# Fitting an antibody Fv to a DUF393 protein

The surface covered by this antibody Fv spans a short helix, the loop that follows it and a neighbouring strand, and it mixes charged, polar and hydrophobic side chains. It belongs to a DUF393 domain-containing protein from Pseudomonadota.

Target sequence: MITVYYDGICSLCSREIAHYKKIAPPNIIRWVDVNKDTSELSNYGINQIDALKYLHVIDQSGQIKIGADAFELIWSLLPRWKFLSIIIRVPIVKYFAKYAYTFFANKRFSKAQHCQILLKSN

Starting design: VH: QVQLVQSGAEVKKPGASVKVSCKASGYTFTNYVINWVRQAPRQGLEWMGMINIELGVTRYAQKFKDRVTMTRDTSTSTVYMELSSLRSEDTAVYYCARGLTPRPPDALAYWGQGTLVTVSS VL: DIVMTQTPLSLSVTPGQPASISCRSSESLLGSNGDTTLYWYLHKPGQPPQLLIYLVSNRFSGVPDRFSGSGSGTDFTLKISRVEAEDVGVYYCMQSRKHPRTFGGGTKVEIK

Predicted complex (target, then binder):
Amino acid sequence: MITVYYDGICSLCSREIAHYKKIAPPNIIRWVDVNKDTSELSNYGINQIDALKYLHVIDQSGQIKIGADAFELIWSLLPRWKFLSIIIRVPIVKYFAKYAYTFFANKRFSKAQHCQILLKSN
Amino acid sequence: QVQLVQSGAEVKKPGASVKVSCKASGYTFTNYVINWVRQAPRQGLEWMGMINIELGVTRYAQKFKDRVTMTRDTSTSTVYMELSSLRSEDTAVYYCARGLTPRPPDALAYWGQGTLVTVSS
Amino acid sequence: DIVMTQTPLSLSVTPGQPASISCRSSESLLGSNGDTTLYWYLHKPGQPPQLLIYLVSNRFSGVPDRFSGSGSGTDFTLKISRVEAEDVGVYYCMQSRKHPRTFGGGTKVEIK
């Protein structure tokens, strides 16, 4: 079983995760909303800000995957999405996917600044 | 087999710094978090902080946040804990410890032999 | 910070007799994954601490079956069914539900 740490407040992220929950085989993925519980990631040293900024997945061996690597792992376990994991494994494809993911993740994060400021002030 | 071997005992003056090493063997070094725990004479165990070896990120107990620095060297499989601005209250045995599995939460299953740091004027 | 409270502070036991150590946390140690992250350690003089029990009730490798853990939520107990001379030392509970990790104050077990 792998564990996926996602942003349950982000509407785009939540819609994507809801689809994965629907199609995933039972008992292979555990889903954790980092707005509700950050304790498991904090055991890895990861703070809530980074957990909201990038997708984090912990594999069966306890190793952490972040961003594009996290999506690759999720897709490899989803029957209809397995081909995406094969495609993204190609080194050139993964390079550009990581770059694109980092750009959009930083952009999405910067647009949510005052929500994060409110969370920090609380 | 999992082993954590620490550097030897040190005697320091108040205001100095100490850097304790913890060399890991018998497992894939980057897969685990290393924790640091200390015990002052006639006192209990006190968690100081942790370092995630793969990510290089650290979490420190608030008490030590401004004085402790944890680092690692993956080429030598060694973790370092540096405590600055030493006081007599910092006289303690310092332990590094690894979790039971790569996945938290940590049962501190494997411990170093301990490093006595004595701070005396 | 989660405060861990152990009782008693010390315990003097006749060899072969049972011992019981209590640990209470200031908040629940039950995690969202269903695990209760409470651990027991024995610190013998001249040795590093050693793990006895993980996740409330699971004995670590090499720990004799006379050691057992129980409890839930905020109340936990370590029991030693028959105390032996090698069991002398200070026992600590620890939580890893939240950072910082915190230990109980310790319970010294010694032989009469």

All structures and outcomes here are computed predictions, untested by experiment. Binder residues are marked VH or VL, and numbering runs sequentially along each chain. Each candidate is made from, and compared with, the working design, meaning the best so far.

## Candidate 1

Problem: Is predicted binding gained or reduced with VH Val33Tyr?

Solution: Greatly reduced, so the starting design stays. VH Val33, in CDR-H1, only grazes target Asn43 and Tyr44. With tyrosine the complex has no reliable arrangement, perhaps because there is too little room for the ring.

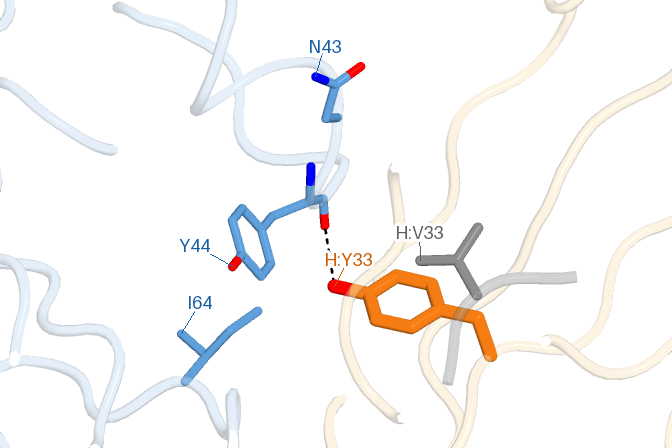
VH Val33Tyr, with the old side chain in gray, the new in orange, and target Asn43, Tyr44 and Ile64 in blue. In every panel, a dashed line is a polar contact in that particular model; the text follows the consensus of the predictions, so the two can differ.

## Candidate 2

Problem: How is the computed thermodynamic favourability of binding affected by VL Arg97Met?

Solution: It is essentially unaffected, and arginine stays. This CDR-L3 residue forms a salt bridge with target Asp37 and a hydrogen bond to Ser39. Methionine loses both, while VH Leu55 gains contact with target Ile66. The salt bridge appears dispensable.

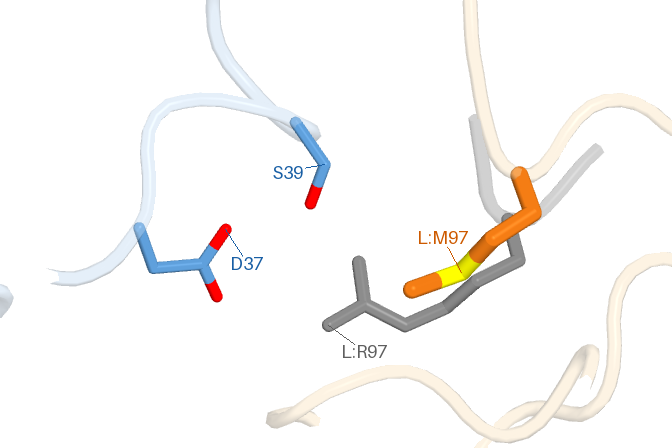
VL Arg97Met beside target Asp37 and Ser39.

## Candidate 3

Problem: Do VH Asn52Val, Arg59His and Arg103Ile, with VL Ser32Lys, favour or disfavour predicted binding?

Solution: They strongly disfavour it and are dropped. No dependable complex emerges. Among the side chains replaced, VH Asn52 hydrogen-bonds to the backbone of target Tyr44, and VL Ser32 to target Asp37. Losing these bonds may matter, but no substitution can be blamed individually.

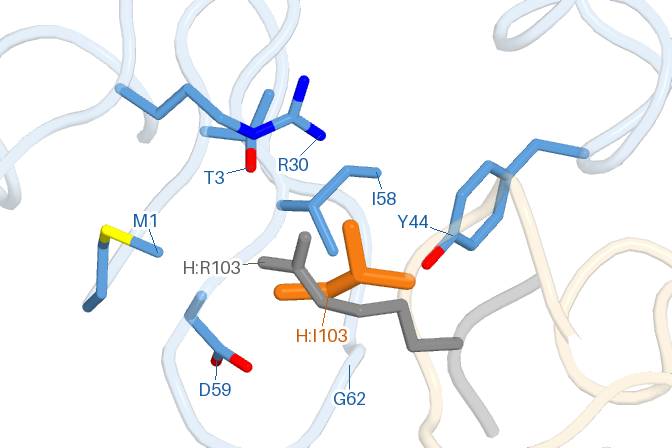
VH Arg103Ile near target Arg30, Tyr44, Asp59 and Gly62.

## Candidate 4

Problem: Is modelled binding gained or reduced with VH Leu55Lys?

Solution: Sharply reduced, so leucine stays. VH Leu55, in CDR-H2, rests against target Ile46 and Ile64. Lysine leaves the Fv without a settled position, plausibly because its charge is costly to bury against two hydrophobic side chains.

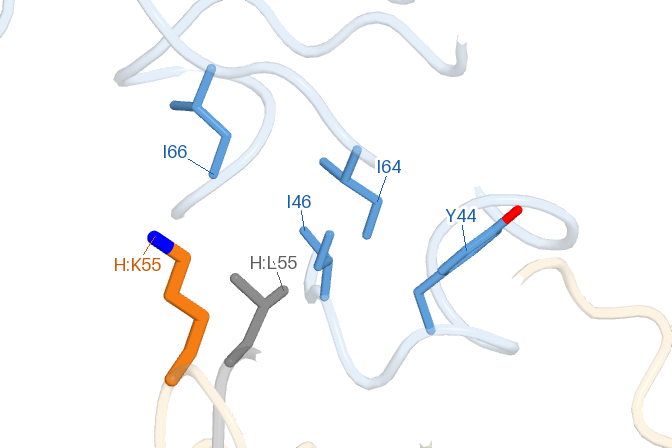
VH Leu55Lys with target Tyr44, Ile46, Ile64 and Ile66.

## Candidate 5

Problem: How does VL Asn33Glu affect the predicted favourability of binding?

Solution: It hardly changes, and asparagine stays. This CDR-L1 residue lies against target Arg30. Glutamate adds a salt bridge there but sits near the like charge of target Glu40, and VL Arg97 loses its bridge to target Asp37. These effects may cancel.

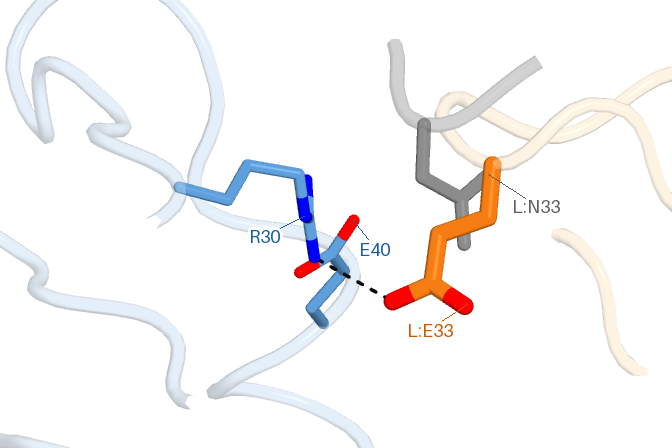
VL Asn33Glu beside target Arg30 and Glu40.

## Candidate 6

Problem: Is VH Leu55Asn expected to favour or disfavour binding?

Solution: It is expected to disfavour binding heavily and is set aside. No convincing complex remains. Asparagine is uncharged, but shorter and more polar than leucine, so it probably covers target Ile46 and Ile64 poorly.

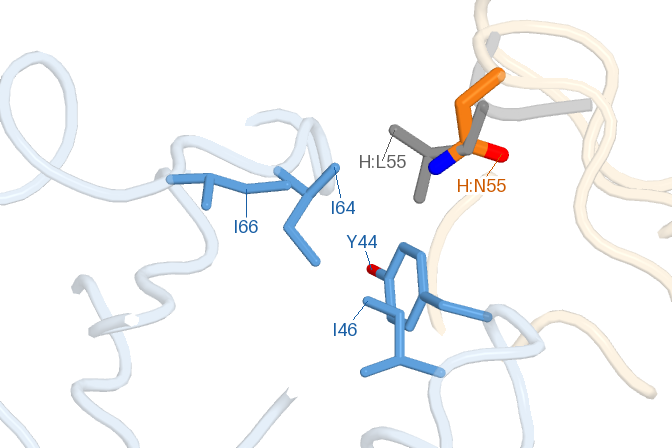
VH Leu55Asn overlaid on the earlier design's pose, with target Ile46, Ile64 and Ile66.

## Candidate 7

Problem: Is computed binding gained or reduced with VH Leu55Tyr plus VL Asn33Asp, Thr36Asn and Lys98Gln?

Solution: Neither; it is about the same, and none is kept. Tyrosine meets target Ile64 and Ile66, whereas leucine meets Ile46 and Ile64. The new VL residues make no lasting contact. VH Pro105 gains contact with target Asn43, but VH Met50 and Asn52 lose their hold on target Gly45 and Tyr44. A ring seems tolerable in this combination.

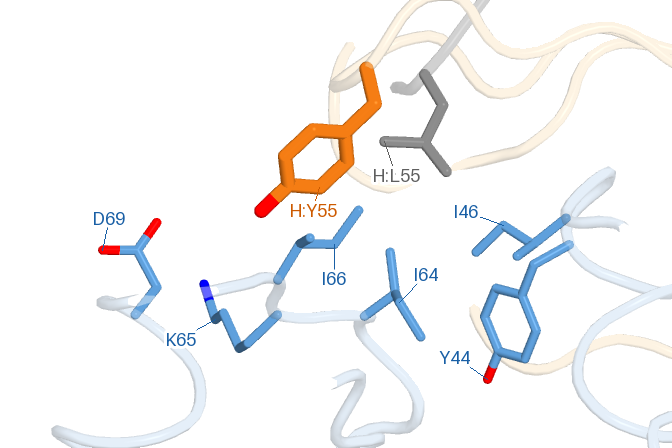
VH Leu55Tyr with target Tyr44, Ile46, Ile64 and Ile66.

## Candidate 8

Problem: How do VH Leu55Phe, Arg59Lys and Pro102Asp, with VL Asn33Thr, affect the modelled favourability of binding?

Solution: It falls steeply, and all are discarded. The Fv cannot be placed reliably. The backbone of VH Pro102 hydrogen-bonds to target Tyr44, so replacing this rigid residue might unsettle CDR-H3, though the other substitutions could equally be responsible.

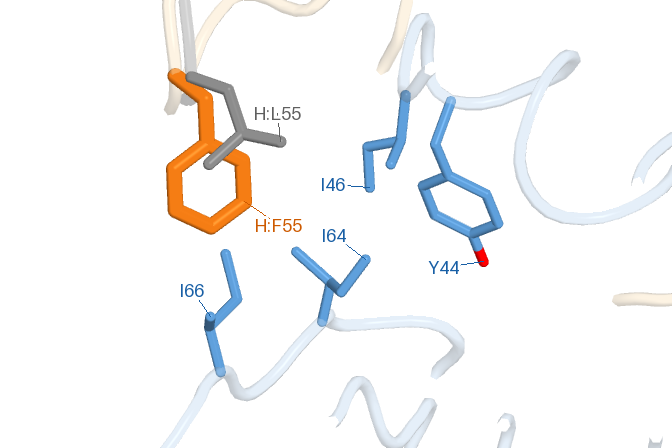
VH Leu55Phe overlaid on the earlier design's pose, with target Ile46, Ile64 and Ile66.

## Candidate 9

Problem: Does VL His99Leu favour or disfavour predicted binding?

Solution: It favours it and enters the working design. Histidine at this CDR-L3 position only brushes target Ser42 and Asn43, whereas leucine settles against Ser42. Leucine may fit beside the helix more easily than the histidine ring does.

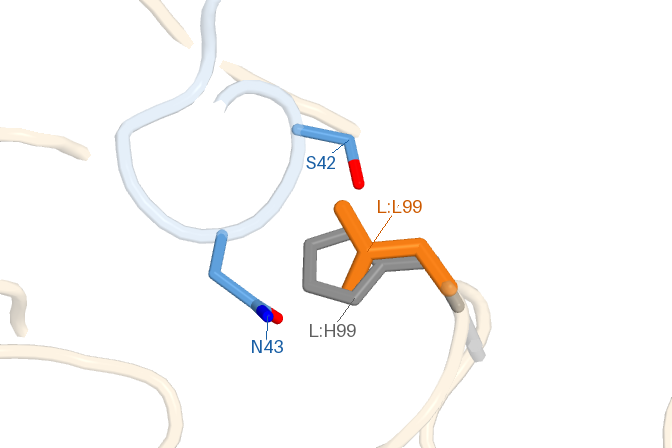
VL His99Leu beside target Ser42 and Asn43.

## Candidate 10

Problem: Is predicted binding gained or reduced with VH Asn52Val, Leu55Gln and Pro104Arg, plus VL Ser32Lys?

Solution: Greatly reduced, so the working design stands. No trustworthy complex emerges. The set removes side chains that hydrogen-bond to target Tyr44 and Glu40 and others that lie against target Asn43, Ile46 and Ile64. Polar glutamine at VH 55 is a suspect, given candidates 4 and 6, but its effect is not isolated.

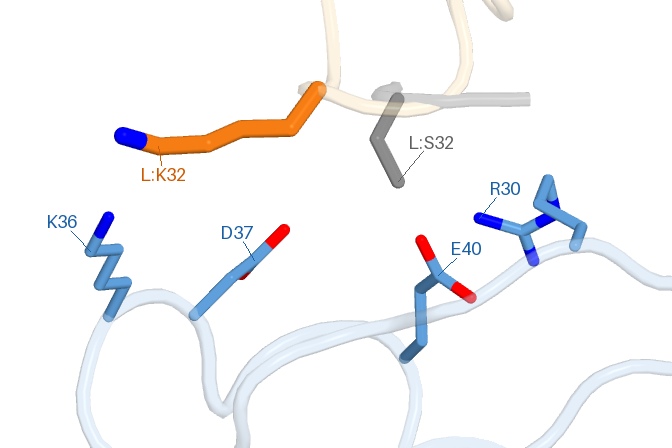
VL Ser32Lys near target Arg30, Lys36, Asp37 and Glu40.

## Candidate 11

Problem: How is the computed favourability of binding affected by VH Asn52Pro and Thr58Phe, with VL Ser96Thr and Arg97Glu?

Solution: It drops a long way, and none is retained. The Fv has no well-defined placement. Proline cannot donate the hydrogen bond that VH Asn52 can offer target Tyr44, and VL Glu97 could repel target Asp37. Either might contribute.

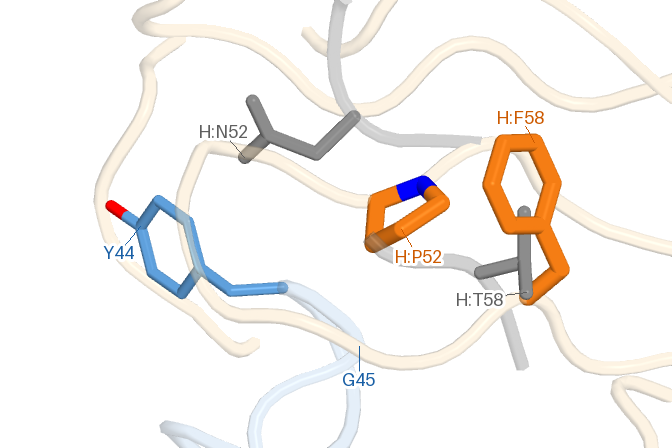
VH Asn52Pro and Thr58Phe beside target Tyr44 and Gly45.

## Candidate 12

Problem: Does VH Leu55Met favour or disfavour modelled binding?

Solution: It disfavours it, so leucine stays. Both side chains touch target Ile46 and Ile64, so the contacts do not explain the difference. Flexible methionine may cost more to hold still than branched leucine.

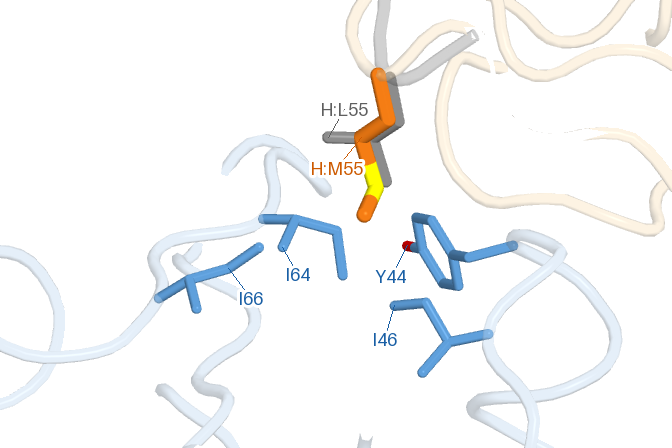
VH Leu55Met with target Tyr44, Ile46, Ile64 and Ile66.

## Candidate 13

Problem: Is computed binding gained or reduced with VH Asn31Tyr, Glu54Gln and Val57Arg, plus VL Thr37Tyr?

Solution: Gained, and all four join the working design. VH Tyr31 leans on target Gln63, which asparagine scarcely reaches in the preceding design. In CDR-H2, VH Gln54 adds a hydrogen bond to the backbone of target Ile64. VH Arg57 keeps valine's contact with target Gly45, and its long, positive side chain forms a salt bridge with target Asp50. VL Tyr37 makes no persistent contact. The credit belongs to the group.

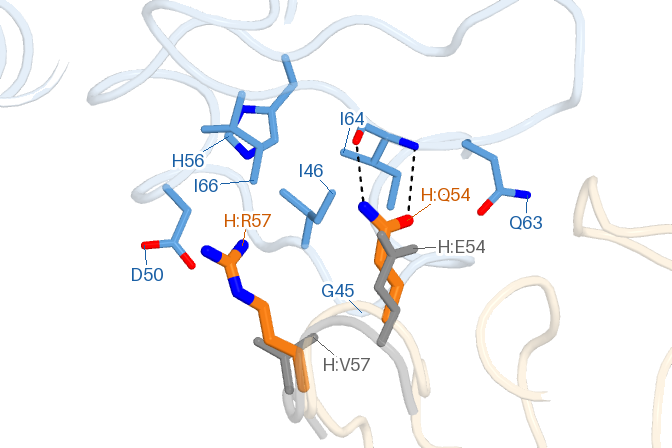
VH Val57Arg and Glu54Gln with target Gly45, Asp50, Gln63 and Ile64.

## Candidate 14

Problem: How does VH Arg103Tyr affect the predicted thermodynamic favourability of binding?

Solution: It goes down, and arginine stays. This CDR-H3 residue hydrogen-bonds to the backbone of target Asp59 and Gln60. Tyrosine keeps those bonds, adds one to target Gly62 and touches Ile58. Elsewhere, VH Gln54 gains packing against target Ile64 and VH Met50 leaves target Gly45. The contacts look richer and offer no clear reason for the decline.

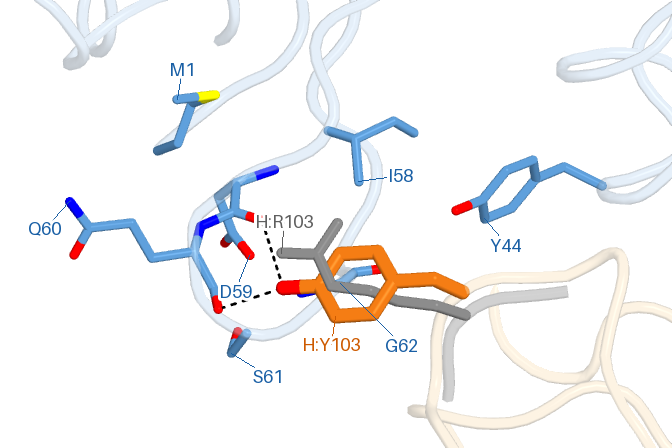
VH Arg103Tyr beside target Ile58, Asp59, Gln60 and Gly62.

## Candidate 15

Problem: Does VH Gln54Trp favour or disfavour computed binding?

Solution: It disfavours it, so glutamine stays. Tryptophan loses the hydrogen bond to the backbone of target Ile64 and only skims that residue. A slender amide probably suits this strand better than a bulky ring.

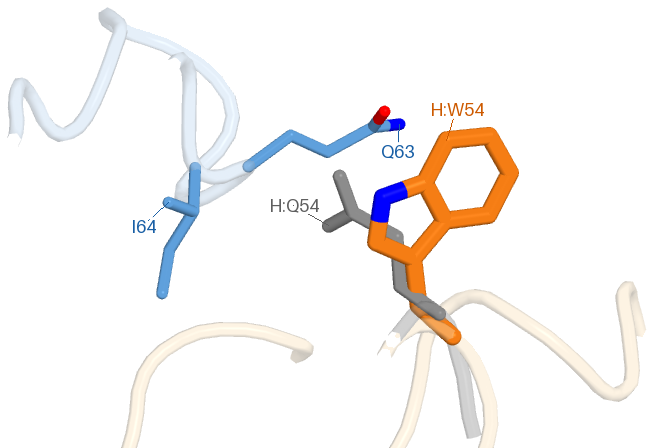
VH Gln54Trp beside target Gln63 and Ile64.

## Candidate 16

Problem: Is predicted binding gained or reduced with VH Pro104Arg?

Solution: Gained by a large margin, and arginine enters the working design. Proline lies against target Asn43 and Tyr44, yet arginine has no steady target partner. Instead, VH Val33, Met50 and Gln54 gain packing against target Tyr44, Asn43 and Ile64, respectively. VH Asn52 and Arg57 lose some packing, and VH Arg103 loses its bond to target Gln60.

The benefit seems indirect, perhaps because removing proline lets CDR-H3 settle differently. The same substitution appears in candidate 10, showing that a poor combination can contain a change that helps in another setting.

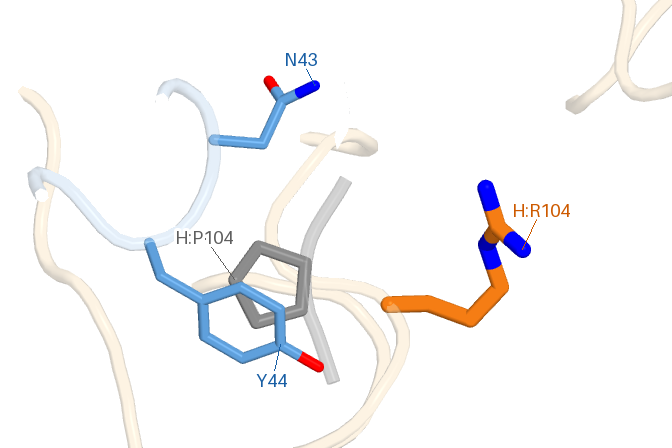
VH Pro104Arg with target Asn43 and Tyr44.

## Candidate 17

Problem: How is the modelled favourability of binding affected by VL Leu99Asp?

Solution: It is about the same, and leucine stays. Aspartate makes only glancing contact with target Ser42, while VH Arg59 picks up that residue and hydrogen-bonds to target Asn47. VH Met50 shifts from target Asn43 to Tyr44, and VH Leu55 loses target Ile46. This rearrangement may compensate, so VL 99 need not be hydrophobic.

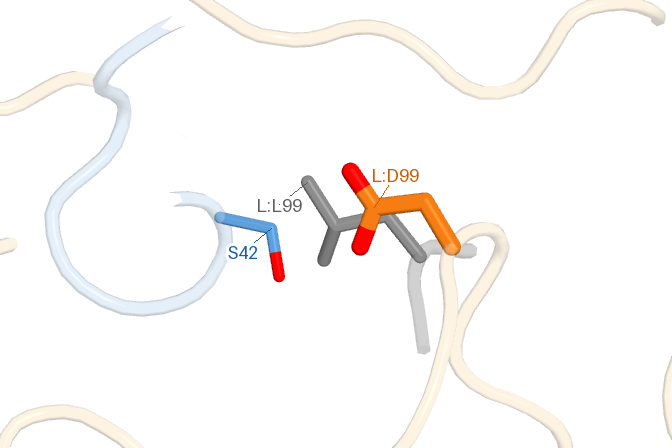
VL Leu99Asp beside target Ser42.

## What the predictions favour

The best design is candidate 16, predicted to bind far better than the start and with a confidently modelled interface. It carries VH Asn31Tyr, Glu54Gln, Val57Arg and Pro104Arg, with VL Thr37Tyr and His99Leu.

Final design: VH: QVQLVQSGAEVKKPGASVKVSCKASGYTFTYYVINWVRQAPRQGLEWMGMINIQLGRTRYAQKFKDRVTMTRDTSTSTVYMELSSLRSEDTAVYYCARGLTPRRPDALAYWGQGTLVTVSS VL: DIVMTQTPLSLSVTPGQPASISCRSSESLLGSNGDTYLYWYLHKPGQPPQLLIYLVSNRFSGVPDRFSGSGSGTDFTLKISRVEAEDVGVYYCMQSRKLPRTFGGGTKVEIK

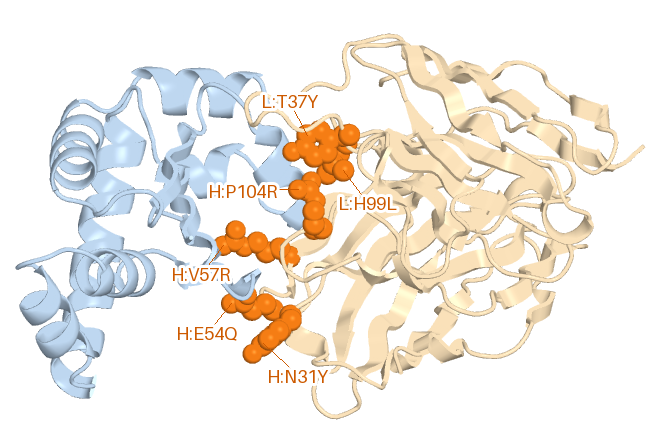
The final complex, with the target in pale blue, the binder in pale orange and side chains that differ from the start as orange spheres.

The modelled interface centres on target Asn43 and Tyr44. VH Val33, Met50 and Pro105 supply packing there, while VH Asn52, the CDR-H3 backbone and VL Arg101 supply hydrogen bonds. The predictions favour a compact side chain at VH 33 and leucine at VH 55, against target Ile46 and Ile64.

Around this centre, they favour glutamine over tryptophan at VH 54 and arginine over tyrosine at VH 103, both reaching the target backbone. Arginine is much preferred to proline at VH 104, apparently indirectly. An aromatic ring at VH 31 and a positive charge at VH 57, facing target Gln63 and Asp50, have support only as part of a group. VL appears more permissive, accepting glutamate at 33, methionine at 97 and either leucine or aspartate at 99.

The clearest things to avoid, by these predictions, are tyrosine at VH 33 and charged or small polar residues at VH 55. Replacing VH Asn52 or putting lysine at VL 32 also deserves caution: every such candidate fares far worse, although each carries other substitutions too.